Engineer: The target is a DUF218 domain-containing protein from Lactococcus, possibly just one domain of it.

Target sequence: MLTKINDRPQNLVGYDTILVLRSQINGKTLATSYPATVTQNRLDAAIKIAHKNPSSKLIVSGYQGSNEFVREADGMARYLENNGISATRIIKEEKARNTYENLANSKHYFRGKVIVVTSDFHLERSLILAKKQHLRGLTGYAAPTTIKQPFLYTGYYGHEVLGLARALILGK

Starting minibinder: MQDMLEAFDLIKKNIDSISLEDLQILARNSVAAVEFYAKYGPGGPIDLSELDGLDFNKREDVERALEVMERQFRGYVAA

In silico complex, binder last:
């Protein structure tokens, strides 16, 4: 298994901002959209944290990739609303195309104590990129990944190694 | 599979400029990824037994591990 950073704080109370990093949204229209399994894992973790922090705001961050019909932030927001998170708690960051931009674009919405929710296989790279942007005091939350057909996820792990290599070697 | 090959190429091109700390991160994550491909992916066999006994606190051993993993993964892809 990919080496995971277990950055799940045991106390989930006291967070003012919940950032959910971009991931795939499926479906041809917003009304029919649904998160890919990885994206749903992130959103479900964020919902759990949001219920424990009723005054918190949730930032959902992501653009529309070339193989998507819906902006990721829009599909993520719809999923949160359908699962009981008030629209007034949701901030959509709609332009980020990668993890660096998720953080760079979302940081002006940060208030108080911030928790960053992403997949367990992705969290280490996210925190490295946050450090390179001088974002301090962020808590990471590694959403557990549901692996029902593991061969379909080999690409995620390969992509993470390449992303780490680019971040550490090229600074991006 | 292409992302892993590109990652190995980028690491190899820059091997002398990467800190030990960063090489350790790359090696740890490469082992995890290569093992995942070996277990669940469609390619050929991967044998990481040459990593047995390597000490990832030693730069030479981390570089050796990365070389072994690249060689095994290229064989995996070619099969």
């Amino acid at each position: 298994m990919l080496t995971k950073i277990n950055d799940r704080p045991q106390n989930l109370v006291g967070y003012d901002t919940i950032l959910v990093l971009r991931s795939q949204i499926n479906g041809k229209t917003l009304a029919t959209s649904y998160p890919a399994t990885v994206t749903q894992n992130r959103l479900d973790a964020a919902i759990k944290i949001a219920h424990k922090n009723p005054s918190s705001k949730l930032i959902v961050s992501g653009y529309q990739g070339s193989n998507e019909f819906v902006r990721e932030a829009d599909g993520m927001a719809r999923y949160l609303e359908n699962n009981g998170i008030s629209a007034t708690r949701i901030i959509k960051e709609e332009k980020a195309r990668n993890t660096y931009e998720n953080l760079a674009n979302s940081k002006h919405y940060f208030r108080g104590k911030v928790i960053v929710v992403t997949s367990d296989f992705h969290l280490e790279r996210s925190l490295i990129l946050a450090k390179k942007q001088h974002l301090r005091g962020l808590t990471g939350y590694a959403a557990p990944t549901t692996i029902k057909q593991p061969f379909l996820y080999t690409g995620y792990y390969g992509h993470e190694v390449l992303g780490l290599a680019r971040a550490l070697i090229l600074g991006k | 599979m292409q992302d892993m090959l590109e990652a190995f190429d980028l690491i190899k091109k820059n091997i002398d400029s990467i800190s030990l700390e960063d090489l350790q991160i790359l090696a740890r994550n490469s082992v995890a990824a290569v093992e995942f491909y070996a277990k669940y992916g469609p390619g050929g066999p991967i044998d990481l037994s040459e990593l047995d006994g390597l000490d990832f606190n030693k730069r030479e051993d981390v570089e050796r591990a990365l070389e072994v993993m690249e060689r095994q993964f290229r064989g995996y892809v070619a099969a």

Analyst: All structures and binding outcomes here are computed predictions, not laboratory measurements.

Engineer: The first candidate swaps Y to H at position 37, in the binder's second helix. The tyrosine rests on the target's T154 and hydrogen-bonds to its backbone.

Analyst: Predicted binding is about the same, so the starting design remains the baseline. Histidine keeps the T154 contact without the hydrogen bond, suggesting that bond is dispensable.

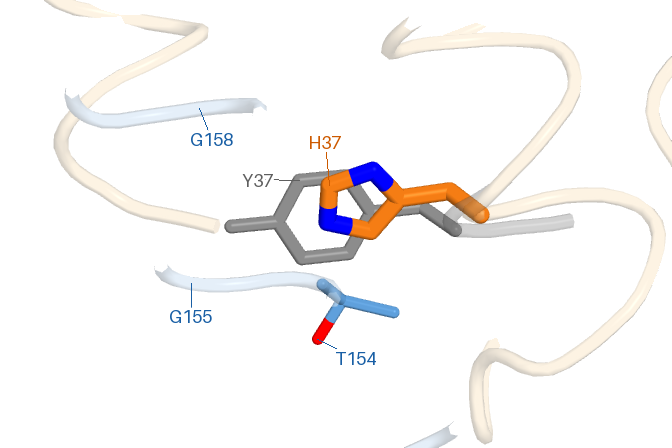
Y to H at position 37 near target T154, G155 and G158, with the old side chain gray, the new one orange and target residues blue. Throughout, dashed lines are the polar contacts of just the one model drawn; the description keeps to bonds found in a majority of the models.

Engineer: What about L to V at position 10, in the first helix? The leucine lies against the target's A165, R166, I169 and L170.

Analyst: It ranks about level, and the baseline stays. Valine no longer reaches R166, while binder L26 picks up target I169. This largely nonpolar patch seems to tolerate a smaller hydrophobic residue.

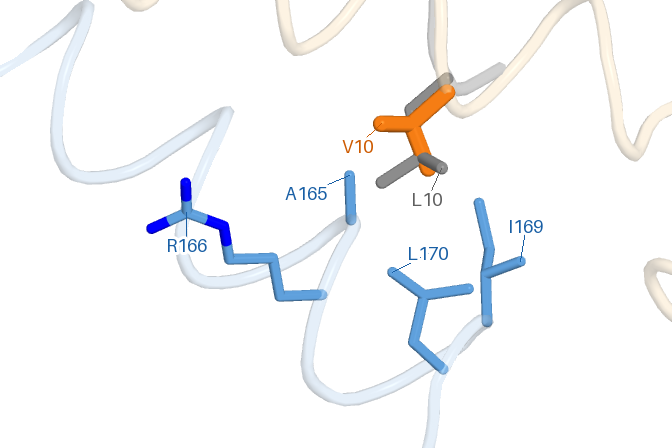
L to V at position 10, with target A165, R166, I169 and L170.

Engineer: Take L to M at position 10, A to K at 32 and Y to F at 37 together. The alanine touches the target's L2.

Analyst: This candidate is predicted to bind better and becomes the baseline. M10 covers the same patch as leucine, K32 lies against target Y157, and F37 stays on T154 without the hydrogen bond. Any of the three could be responsible.

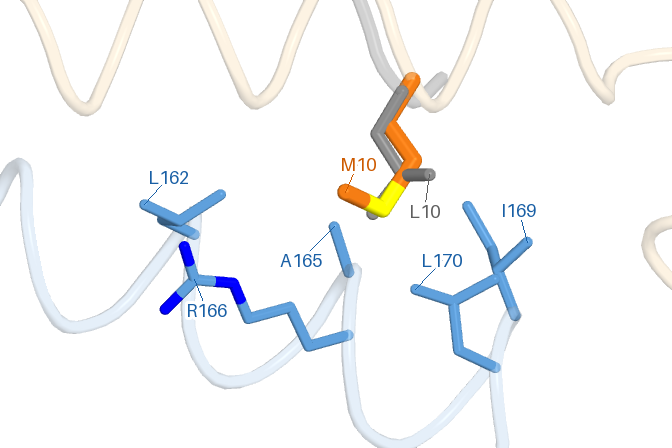
L to M at position 10, with target L162, A165, R166, I169 and L170.

Engineer: Next come D to E at position 3, S to T at 30, F to A at 36 and F to L at 56. On the target, D3 hydrogen-bonds to H159 and touches L162, S30 grazes V161, and F36 meets Y153 and Y157. F56, in a loop, has no lasting contact.

Analyst: Computed binding goes up, and all four carry forward. E3 and T30 repeat the old contacts, L56 stays off the interface, and A36 sits against target T154 and Y157. Binder Y40 regains target F151, so a smaller residue at 36 may let that end settle, though no swap is isolated.

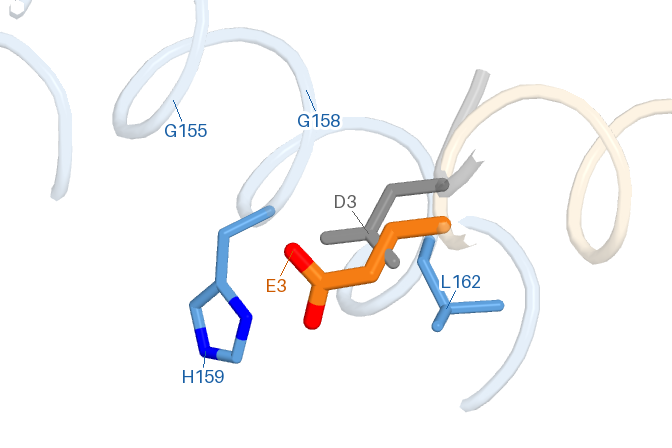
D to E at position 3, with target G155, G158, H159 and L162.

Engineer: And F to Y at position 37 alone, where phenylalanine touches the target's T154?

Analyst: That is predicted to impair binding, so F37 stays. Tyrosine still meets T154, but its original hydrogen bond does not return. A hydroxyl may pay for shedding water here while getting little back.

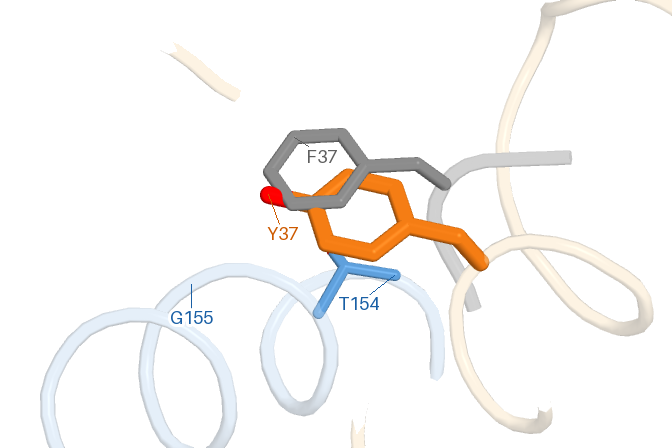
F to Y at position 37, with target T154 and G155.

Engineer: Consider A to E at position 7, I to L at 11 and Y to F at 40. A7 nestles against target V161 and L162, I11 brushes A165 and I169, and Y40 rests on P150 and F151.

Analyst: It ranks far lower and is dropped. E7 and F40 keep their predecessors' partners, while L11 loses touch. Putting a carboxylate against nonpolar V161 and L162 is a plausible cost, but the other swaps may contribute.

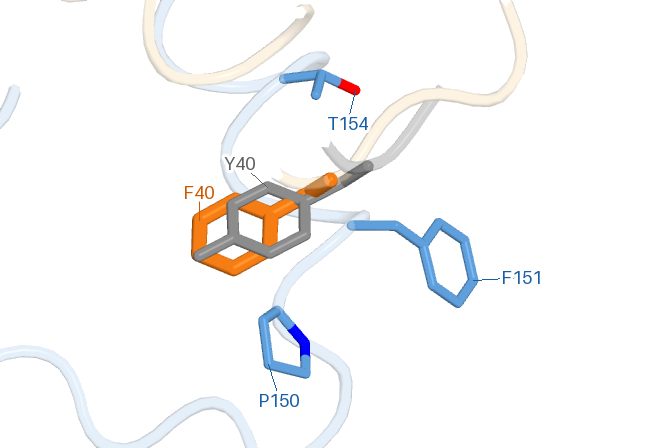
Y to F at position 40, with target P150, F151 and T154.

Engineer: How about L to K at position 26, R to H at 28 and K to R at 32? L26 sits against the target's L164, A165 and L168, R28 forms a salt bridge with E124, and K32 touches Y157.

Analyst: Computed binding goes down sharply, and the baseline holds. The binder cannot be placed reliably, so there are no new contacts to read. Charging a hydrophobic contact and removing the arginine could both hurt.

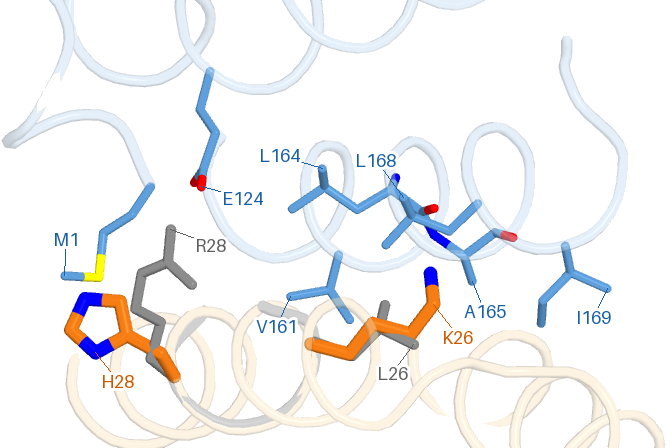
R to H at position 28 and L to K at 26, overlaid on the baseline's pose, with target M1, E124, V161, L164, A165, L168 and I169.

Engineer: What does R to L at position 28 do alone? The arginine pairs with target E124.

Analyst: It is predicted to bind much worse, so R28 stays. Leucine touches the target's L2, but the salt bridge goes, as does binder N29's hydrogen bond to E124. Binder K32 now pairs with E124, and binder D22 with target K132, apparently without compensating. Arginine seems to organize this polar site.

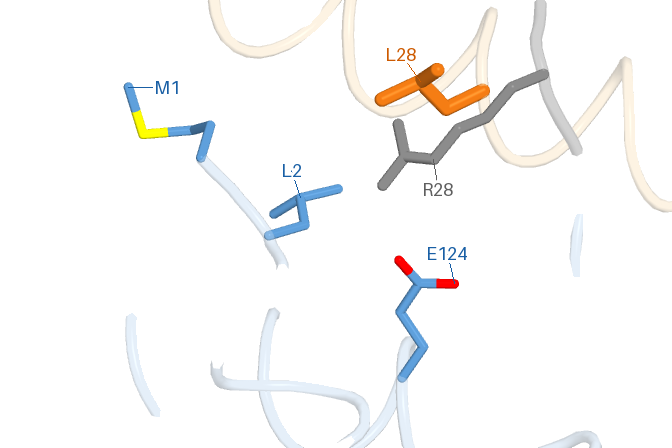
R to L at position 28, with target M1, L2 and E124.

Engineer: Now N to L at position 14, F to W at 37 and Y to W at 40. On the target, N14 touches I169, F37 meets T154, and Y40 covers P150 and F151.

Analyst: The candidate ranks lower and is set aside. All three keep those partners, W37 hydrogen-bonds to the T154 backbone, and W40 adds Y153. Binder A36 loses target Y157, so the bulky rings may shift the helix, but the contacts give no clear cause.

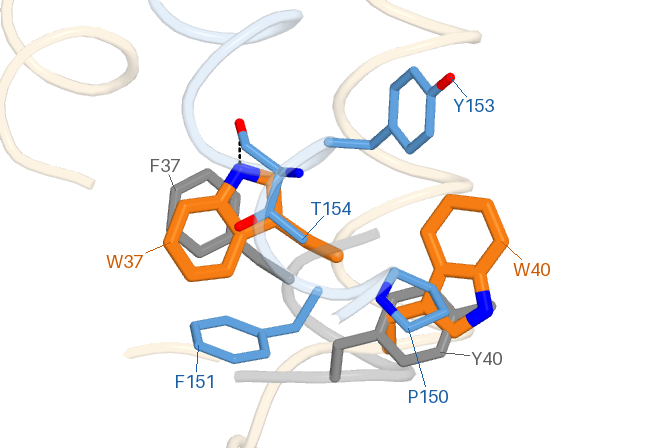
Y to W at position 40 and F to W at 37, with target P150, F151, Y153 and T154.

Engineer: Suppose we combine E to N at position 3, R to I at 28, A to Q at 36 and F to L at 37. The old residues engage the target's H159 and L162, E124, T154 and Y157, and T154, respectively.

Analyst: Predicted binding falls steeply, leaving the baseline unchanged. N3 makes no hydrogen bond to H159, Q36 keeps only Y157, and L37 stays on T154. I28 merely grazes target T3, and both R28's salt bridge and binder N29's bond to E124 disappear. That echoes leucine at 28 and could account for much of the drop.

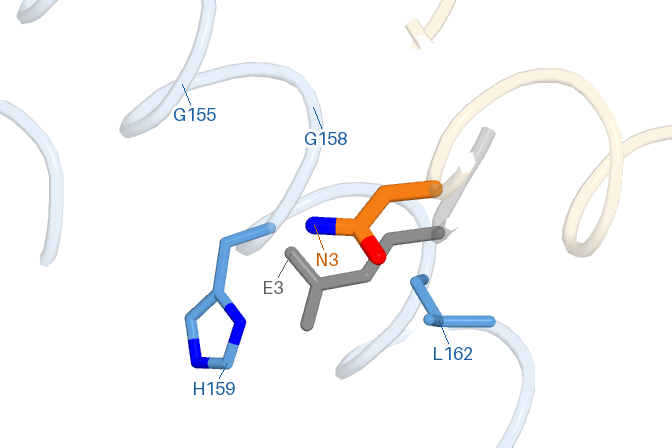
E to N at position 3, with target G155, G158, H159 and L162.

Engineer: What about M to F at position 10? In the baseline, methionine touches target A165, R166 and I169.

Analyst: This swap is predicted to improve binding and joins the baseline. Phenylalanine also reaches target L170, and binder I11 settles against A165. A broad, rigid ring probably covers this patch better than a flexible chain.

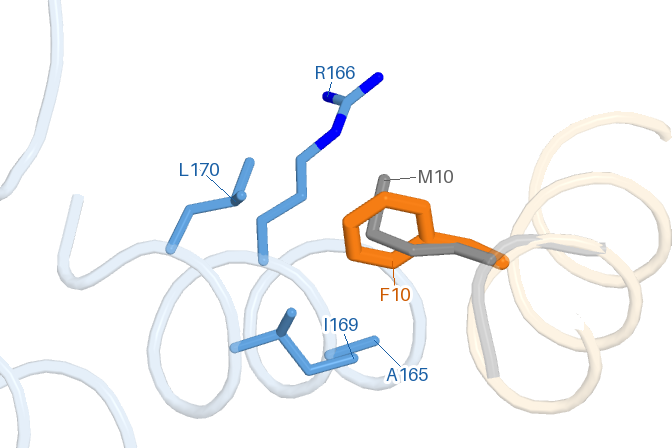
M to F at position 10, with target A165, R166, I169 and L170.

Engineer: Another candidate has E to K at position 3, M to F at 4, F to L at 10 and Y to F at 40. E3 bonds to the target's H159, M4 lies on G158 and V161, F10 spans A165, R166, I169 and L170, and Y40 meets P150 and F151.

Analyst: It ranks much lower, and none of these is kept. K3 loses the hydrogen bond and L10 misses L170, while F4 and F40 keep the old partners. The cost may be spread over several swaps.

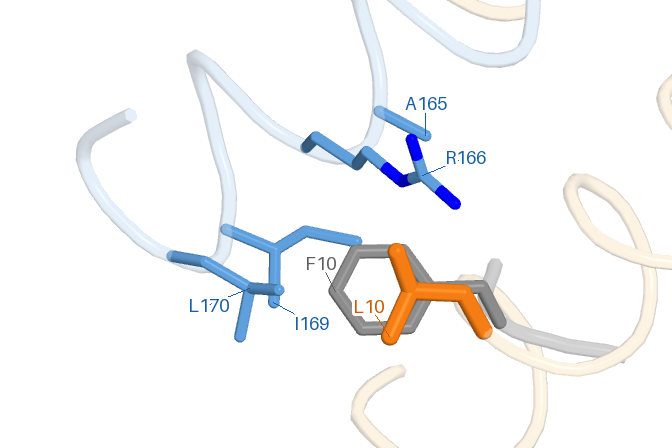
F to L at position 10, with target A165, R166, I169 and L170.

Engineer: Then I to V at position 18, R to T at 28 and Y to M at 40? I18, in a loop, touches target I169. R28 now meets L2 and hydrogen-bonds to T3 besides pairing with E124, and Y40 rests on P150 and F151.

Analyst: Computed binding drops a long way, so the baseline stands. V18 keeps I169, M40 trades F151 for Y153, and T28 only skims L2. Losing arginine's reach and charge is again a likely contributor.

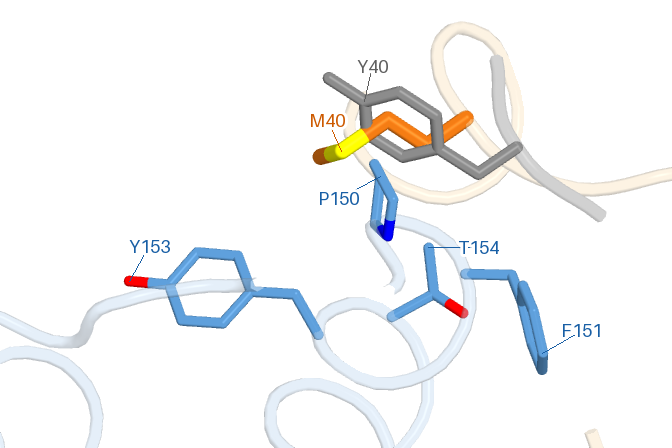
Y to M at position 40, with target P150, F151, Y153 and T154.

Engineer: Take A to F at position 7, F to Y at 10 and A to Y at 36. A7 faces target V161 and L162, F10 covers the patch including L170, and A36 faces T154 and Y157.

Analyst: This one is predicted to bind far worse and is discarded. F7 adds A165, Y10 loses L170, and Y36 trades T154 for Y153. Binder E6's salt bridge to target R166 also breaks. Large rings replacing alanines may crowd the interface, though the new hydroxyl at 10 could matter too.

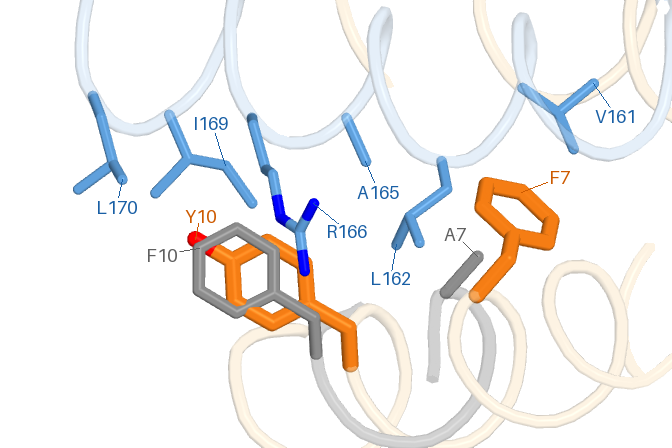
F to Y at position 10 and A to F at 7, with target V161, L162, A165, R166, I169 and L170.

Engineer: And F to L at position 10 by itself, replacing the ring on target A165, R166, I169 and L170?

Analyst: It ranks lower, so F10 remains. Leucine touches the same residues, but binder I11 loses A165 and binder K32 loses target Y157. The ring's advantage probably lies in how fully it covers the patch.

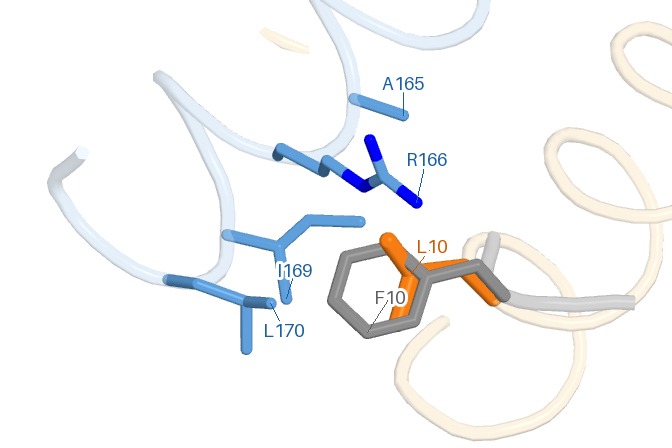
F to L at position 10, with target A165, R166, I169 and L170.

Engineer: Next are E to H at position 3, N to M at 14, D to V at 22 and N to D at 29. On the target, E3 bonds to H159, N14 touches I169, D22 touches L168, and N29 bonds to E124 while meeting L164.

Analyst: Together they are predicted to impair binding severely, and the baseline stays. M14 and V22 keep the old contacts, while H3 adds G158 but loses the hydrogen bond. D29 puts a negative charge beside E124, where repulsion is a likely cost, though not an isolated one.

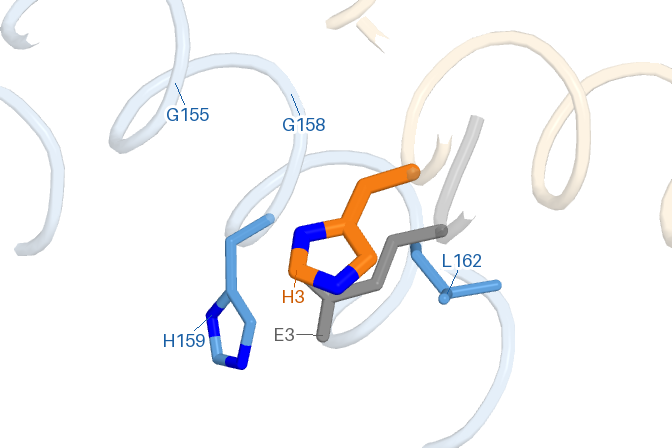
E to H at position 3, with target G155, G158, H159 and L162.

Engineer: How about E to M at position 3, T to M at 30 and Y to R at 40? E3 bonds to target H159, T30 brushes V161, and Y40 lies on P150 and F151.

Analyst: The candidate ranks far lower and is not kept. M3 adds G158 but loses the bond, and M30 sits more firmly on V161. R40 leaves P150 and F151 for target Y153 and a hydrogen bond to the I147 backbone. Binder E6 also loses its salt bridge to target R166. The new contacts seem a poor exchange.

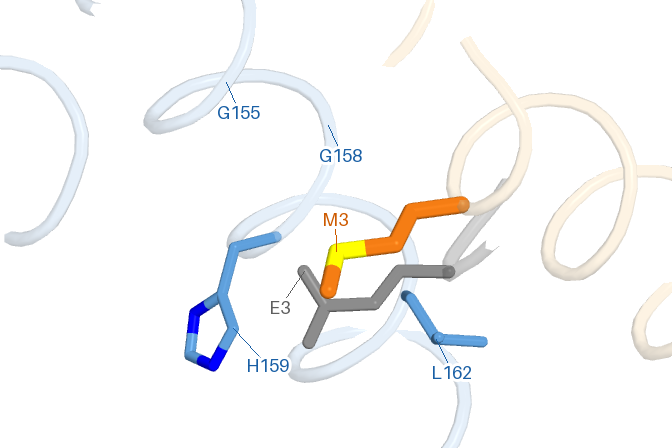
E to M at position 3, with target G155, G158, H159 and L162.

Engineer: What of D to L at position 22, in the second helix? The aspartate touches target L168.

Analyst: Computed binding goes down heavily, so D22 stays. Leucine touches L168 too, and the contacts do not explain the drop. Aspartate might stabilize the start of its helix or favor the target's nearby K132, but both ideas are speculative.

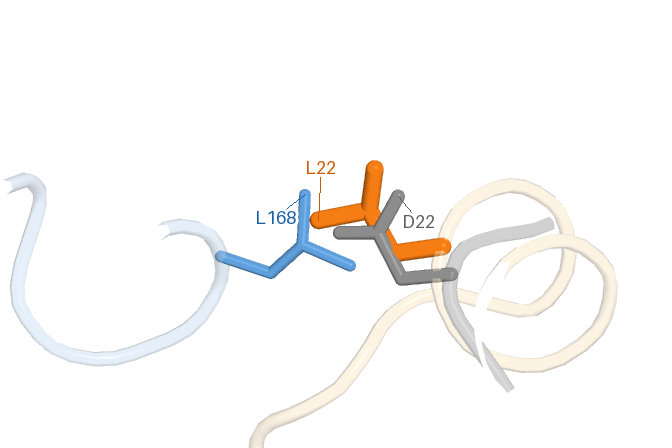
D to L at position 22, with target L168.

Engineer: Which design ranks highest overall?

Analyst: The baseline carrying E3, F10, T30, K32, A36, F37 and L56. It is predicted to bind far better than the start, with a confidently modelled interface.

Final sequence: MQEMLEAFDFIKKNIDSISLEDLQILARNTVKAVEAFAKYGPGGPIDLSELDGLDLNKREDVERALEVMERQFRGYVAA

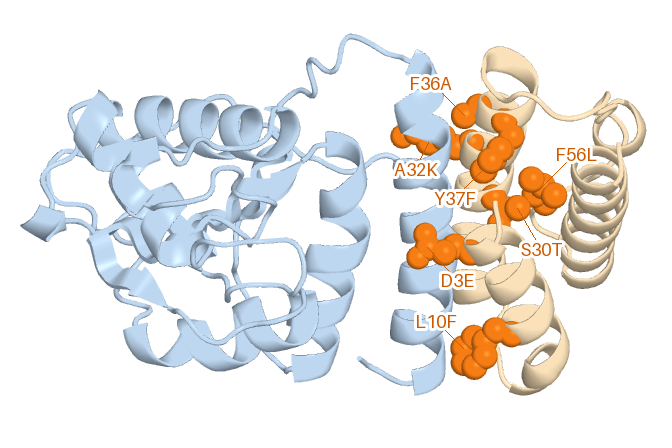
The final complex, with the target pale blue, the binder pale orange and side chains that differ from the start as orange spheres.

Engineer: So what does this target want from a binder?

Analyst: The predictions favor two helices covering the target's nonpolar stretch from V161 to L170, using binder M4, A7, F10, I25 and L26, with polar anchors around it. Single swaps give the firmest evidence: phenylalanine over methionine or leucine at 10, arginine at 28 facing target E124, phenylalanine over tyrosine at 37, and aspartate over leucine at 22.

Combined swaps more tentatively favor glutamate at 3 for target H159, asparagine at 29 for E124, small residues at 7 and 36, and tyrosine at 40 on P150 and F151. The predictions argue against burying charges at 7 or 26, placing an acid beside E124, or assuming that a larger or more hydrophobic side chain will help.